Redesigning a minibinder against Pseudomonas galactosyldiacylglycerol synthase

The surface that the binder covers on its target, galactosyldiacylglycerol synthase from Pseudomonas, takes in a short helix, the loop that follows it and a strand near the end of the chain. The binder, 74 residues long, meets this surface with its second and third helices. Every structure and every effect on binding described here is computed by a prediction model, not measured.

Target sequence, possibly one domain of the protein: MNHSIMGVVPDEDFASFEEALPLSTQELMEIMGWEKLQDCVFDYLLTEEQVSEIEDATGQKMPPHLNLFLTSHE

Starting binder: PSKEETIEIIREIIQRIEEAEGVTDQMRLTVKGKINRVLGADSAEARLRDLNFLQLLTPVIFEYLREAAAAANQ

Each candidate is made from the template, meaning the best design so far, and is compared with it. Substitutions are always in the binder.

1. Problem: R37, on helix 2, rests against the target's H73 and hydrogen bonds to it. What does R37T do? Solution: Predicted binding is greatly reduced, and the model cannot place the binder with confidence. Threonine is probably too short to reach the histidine.

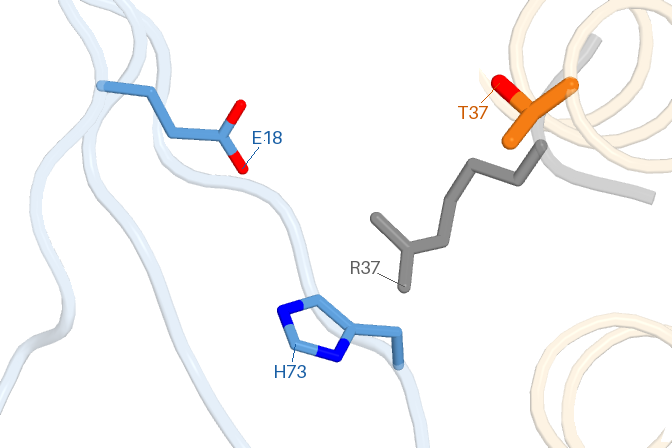
R37T laid onto the template's pose near target E18 and H73, with the old side chain in gray, the new one in orange and target residues in blue. These views use one predicted model apiece and draw its polar contacts as dashes; only those that persist from model to model count as bonds in the text.

2. Problem: T30, on helix 2, touches target F42 and hydrogen bonds to the backbone of D43, while V60, on helix 3, lies against target Q38, V41 and F42. How do T30A and V60I fare together? Solution: They come out far behind in the prediction, with no reliable pose. Alanine lacks the hydroxyl and isoleucine may crowd its site, so either could be responsible.

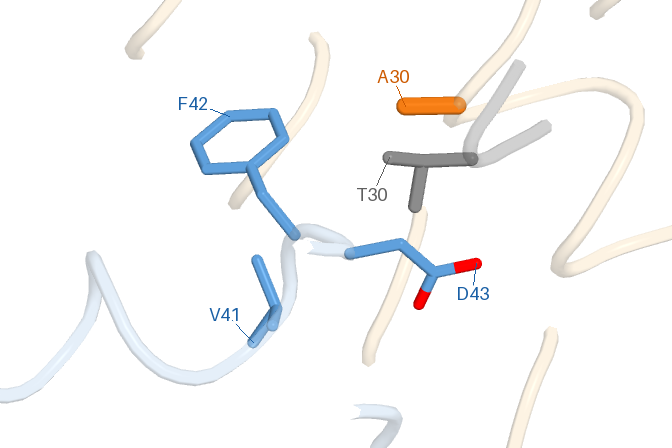
T30A overlaid on the template's pose, beside target V41, F42 and D43.

3. Problem: F53, on helix 3, sits among target M1, V41, S72, H73 and E74, and V60 meets target Q38, V41 and F42. What follows from enlarging both with F53Y and V60L? Solution: The candidate is much less likely to bind, by the model. Y53 loses target S72 and H73, and L60 loses F42, which suggests that the larger pair fits this surface poorly.

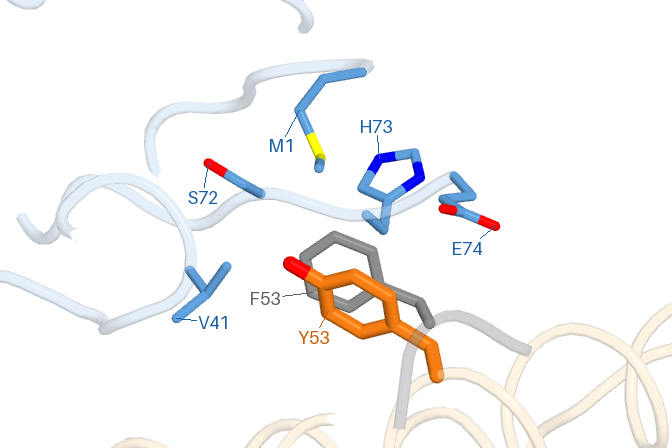
F53Y among target M1, V41, S72, H73 and E74.

4. Problem: Q26, on helix 2, hydrogen bonds to the backbone of target D43, and E67, on helix 3, forms a salt bridge with target K36. What happens with Q26I and E67Q? Solution: Predicted binding is reduced. I26 leans on target F42 instead, Q67 only grazes K36, and binder L29 now touches D43. The new packing apparently does not make up for the lost polar interactions.

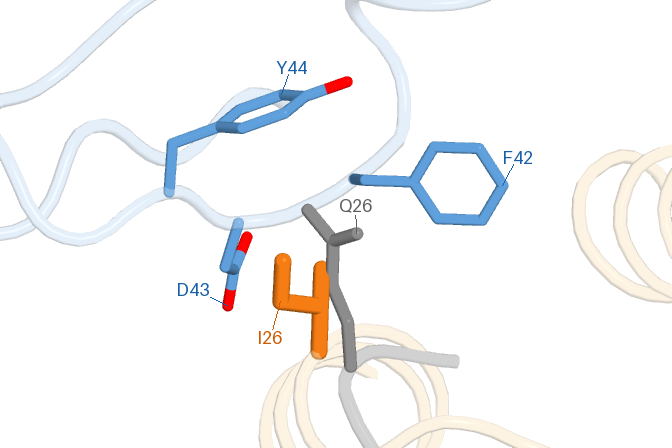
Q26I beside target F42, D43 and Y44.

5. Problem: V60 covers target Q38, V41 and F42, while E63, a turn further along helix 3, just brushes Q38. What is the effect of V60K with E63N? Solution: This candidate falls far behind in the prediction. Neither new residue holds a contact, and binder I61, Y64 and E67 lose interactions with target F42, D39 and K36 respectively, although L29 and K34 gain contacts on helix 2. A charge on the hydrophobic patch plausibly loosens this end of helix 3.

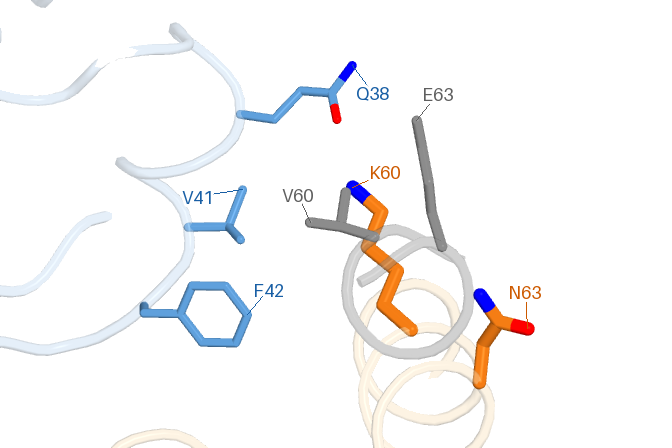
V60K and E63N with target Q38, V41 and F42.

6. Problem: Q26 bonds to the backbone of target D43. How does Q26N, the same amide on a shorter side chain, compare? Solution: By the model, it is less likely to bind. N26 makes the same hydrogen bond, so the contacts do not explain the drop.

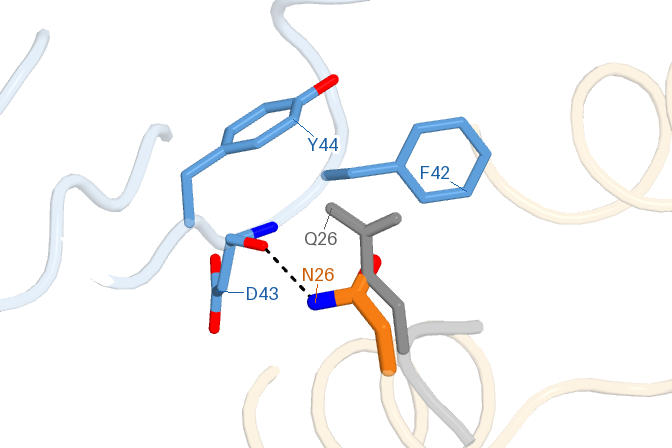
Q26N next to target F42, D43 and Y44.

7. Problem: R37 engages target H73, and E67 pairs with target K36. What comes of R37H and E67W? Solution: The pair comes out behind in the prediction. H37 still lies against H73 but hydrogen bonds to target E18 instead. W67 finds no lasting partner, and binder Y64 loses its bond to target D39. The cost could arise at either site.

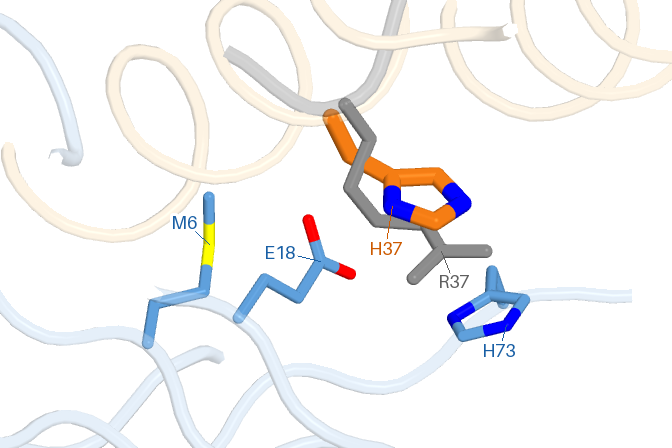
R37H near target M6, E18 and H73, with the old binder laid onto the new pose.

8. Problem: What if those same partners of target H73 and K36 are changed by R37L and E67Y? Solution: Predicted binding drops sharply, and the binder's placement becomes uncertain. Like threonine, leucine may be unable to supply a far-reaching polar contact at position 37, though E67Y could contribute too.

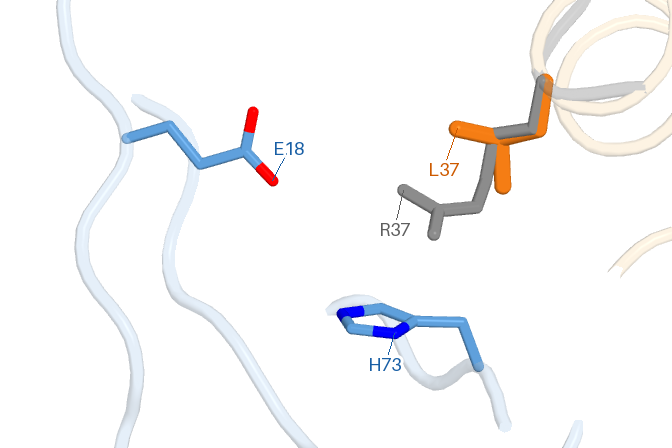
R37L superimposed on the template's pose, with target E18 and H73.

9. Problem: T30 contacts target F42 and D43, while Y64, on helix 3, touches F42 and hydrogen bonds to target D39. How does the model judge T30R with Y64E? Solution: It finds the candidate far less likely to bind and offers no trustworthy pose. Arginine may be too large for the threonine's place, and glutamate would trade a ring for a negative charge beside the acidic D39.

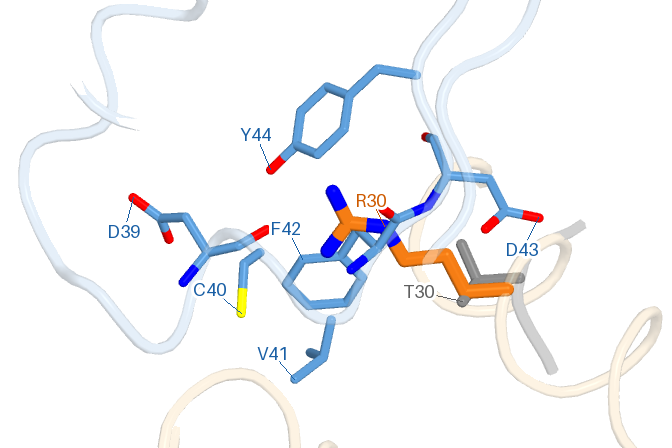
T30R laid onto the template's pose, along target residues D39 to Y44.

10. Problem: K34, on helix 2, forms a salt bridge with target D43 and hydrogen bonds to T71 and the backbone of S72. F53 touches target M1, V41 and S72 to E74. What do K34R and F53Y do? Solution: Predicted binding is reduced. R34 keeps the lysine's partners, while Y53 leaves E74 and bonds to the backbone of V41. Binder M27, R37 and L56 gain contacts, but R37 stops lying against H73 and R49 releases E74. A disturbed fit at the target's chain end may be the cause.

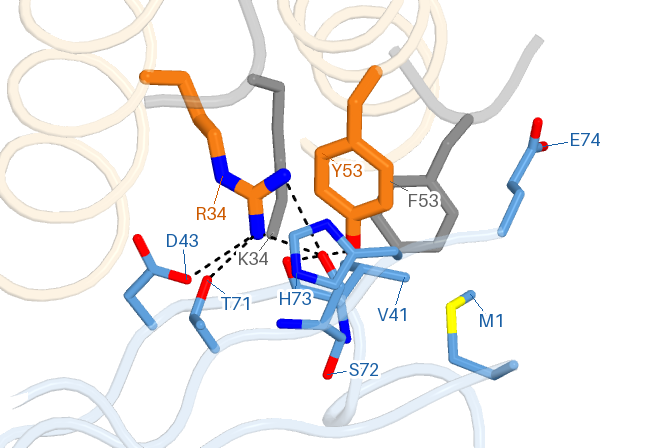
F53Y and K34R with target M1, V41, D43 and T71 to E74.

11. Problem: What happens when Q26F puts a ring in place of the amide that bonds to the backbone of target D43? Solution: The prediction puts it far behind. F26 lies against target F42 and Y44 but cannot make the hydrogen bond. Taken with isoleucine and asparagine, this suggests that both glutamine's amide and its length matter.

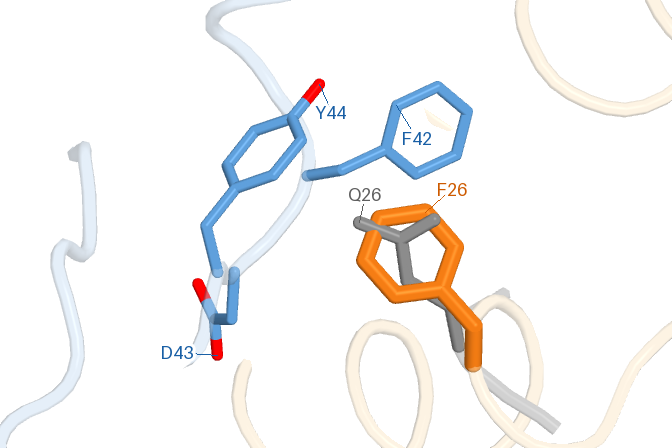
Q26F alongside target F42, D43 and Y44.

12. Problem: On helix 3, R49 touches target E74 and bonds to its backbone, and L57 sits on target V41 and F42. How do R49K and L57Y fare? Solution: Predicted binding is much reduced, and no dependable pose emerges. Lysine has less reach, and tyrosine may overfill the leucine's site, but their effects cannot be separated.

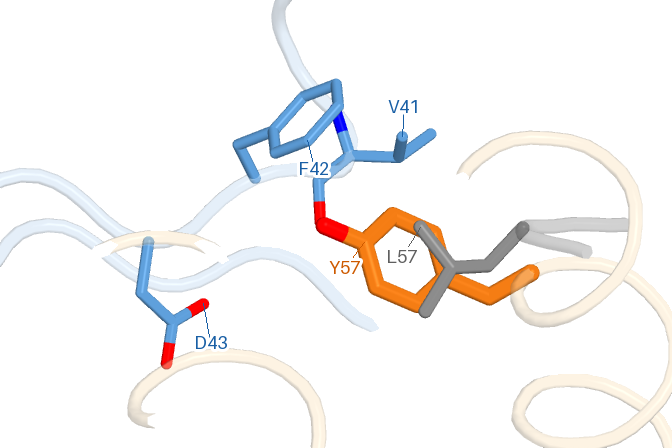
L57Y with target V41, F42 and D43.

13. Problem: K34 links target D43, T71 and S72. What does K34R do alone? Solution: It makes the design less likely to bind, by the model. R34 preserves those links, and binder Q26 and M27 gain contact with target F42. However, binder R37 moves from H73 to T71, and R49 loses its bond to E74. The bulkier arginine seems to displace its neighbours, which could also account for candidate 10.

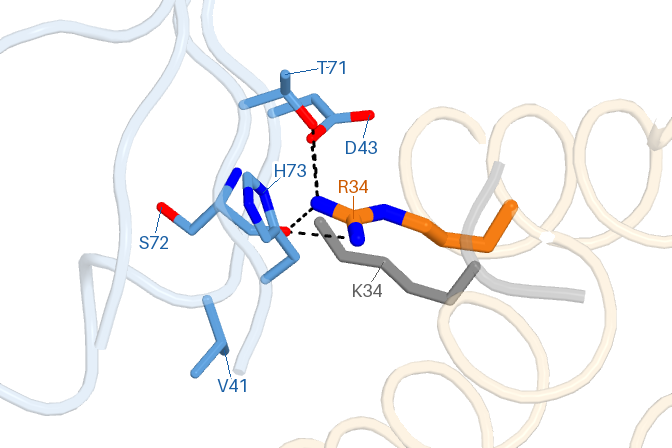
K34R amid target V41, D43, T71, S72 and H73.

14. Problem: R49 holds target E74, and F53 nestles between target M1, V41 and the chain end. What if they swap side chains through R49F and F53R? Solution: The swap comes out far behind in the prediction, leaving the pose unresolved. It probably puts a charge where a ring fits, while also removing the hydrogen bond to E74.

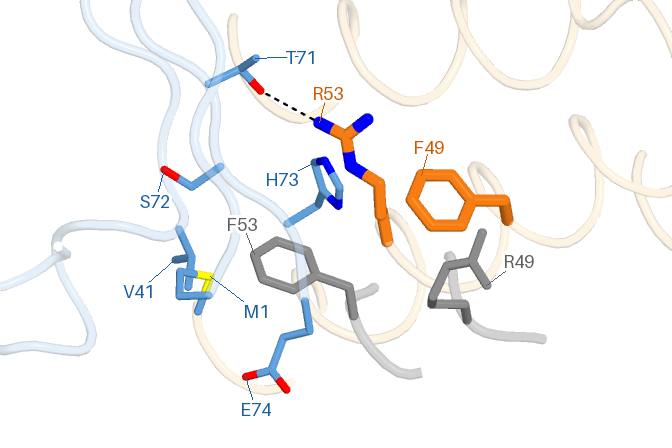
F53R and R49F with target M1, V41 and T71 to E74.

15. Problem: E63 makes only glancing contact with target Q38. What does removing its charge with E63Q do? Solution: Predicted binding is essentially unchanged, and the starting design remains the template. Q63 has no persistent contact, so this charge appears to matter little. That points to V60K as the likelier cause in candidate 5.

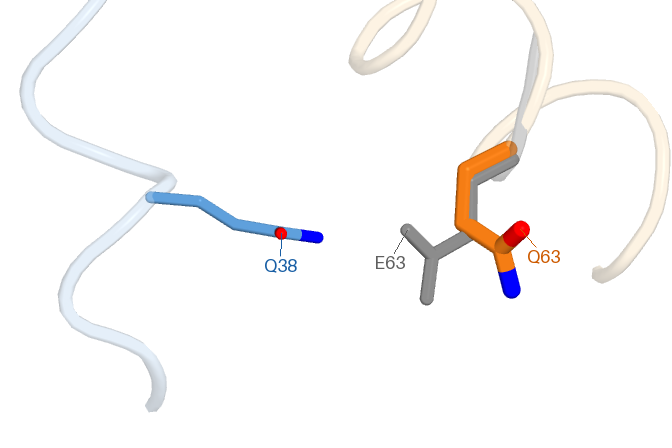
E63Q near target Q38.

16. Problem: G33, on helix 2, has no regular contact with the target. What is the result of G33F? Solution: Predicted binding is improved, and this candidate becomes the template. F33 lies against target M6, D43 and F69. Binder K32 and R37 gain salt bridges to target D13 and E18 respectively, while V60 loses Q38. The ring likely fills vacant space over the target's strands, and replacing glycine may also steady the helix.

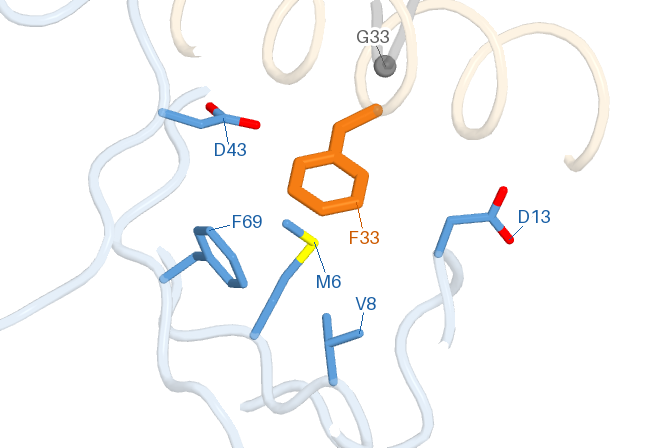
G33F with target M6, V8, D13, D43 and F69.

17. Problem: Neither T58 nor P59, both on helix 3, keeps a contact with the target. What do T58V and P59D do in the template carrying F33? Solution: They come out ahead in the prediction, and both are kept. The new residues also stay clear of the target, but binder L56 now meets V41 and V60 regains Q38. Removing a proline may let the helix seat better, although neither substitution is tested alone.

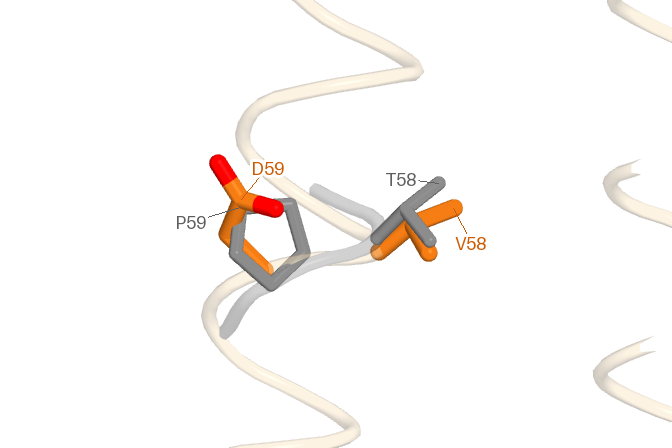
T58V and P59D, with no target residue close enough to be drawn.

The best design overall is candidate 17, which carries G33F, T58V and P59D. By the model, it is far more likely to bind than the starting design, and its interface is predicted with confidence.

Final binder: PSKEETIEIIREIIQRIEEAEGVTDQMRLTVKFKINRVLGADSAEARLRDLNFLQLLVDVIFEYLREAAAAANQ

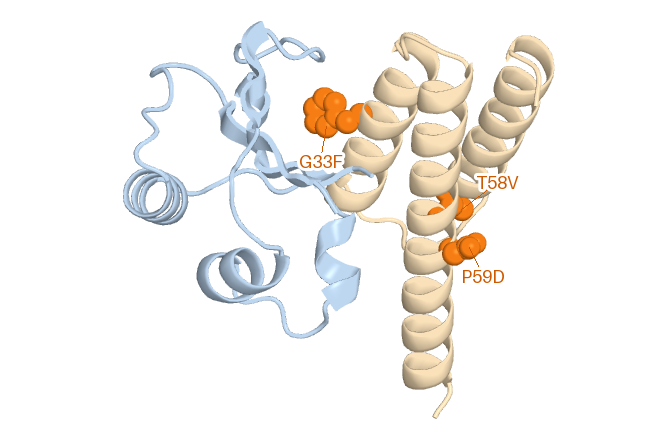
The whole final complex, with the target in pale blue, the binder in pale orange and the side chains from G33F, T58V and P59D as orange spheres.

The predictions favor a binder that covers the target's V41 and F42 with hydrophobic side chains, here L56, L57, V60 and I61, flanked by the rings of F53 and Y64. They also favor phenylalanine at binder position 33, reaching target M6 and F69. Away from the interface, V58 and D59 together are preferred to threonine and proline, perhaps because they give a more regular helix.

Around this core, the model prefers polar side chains of particular lengths: Q26 and T30 for the backbone of target D43, lysine at 34 for target D43, T71 and S72, and arginine at 37 for target E18 and H73. Binder K32 and R49 add contacts with target D13 and E74, while position 63 accepts glutamate or glutamine.

The predictions argue against a hydrophobic or shorter residue at binder position 26, arginine at 34 and threonine at 37. Paired substitutions also suggest avoiding charges at 30, 53, 60 and 64, and extra bulk at 57 and 60. In this series, the predicted gains come from keeping the residues that already make contacts and changing ones that make none.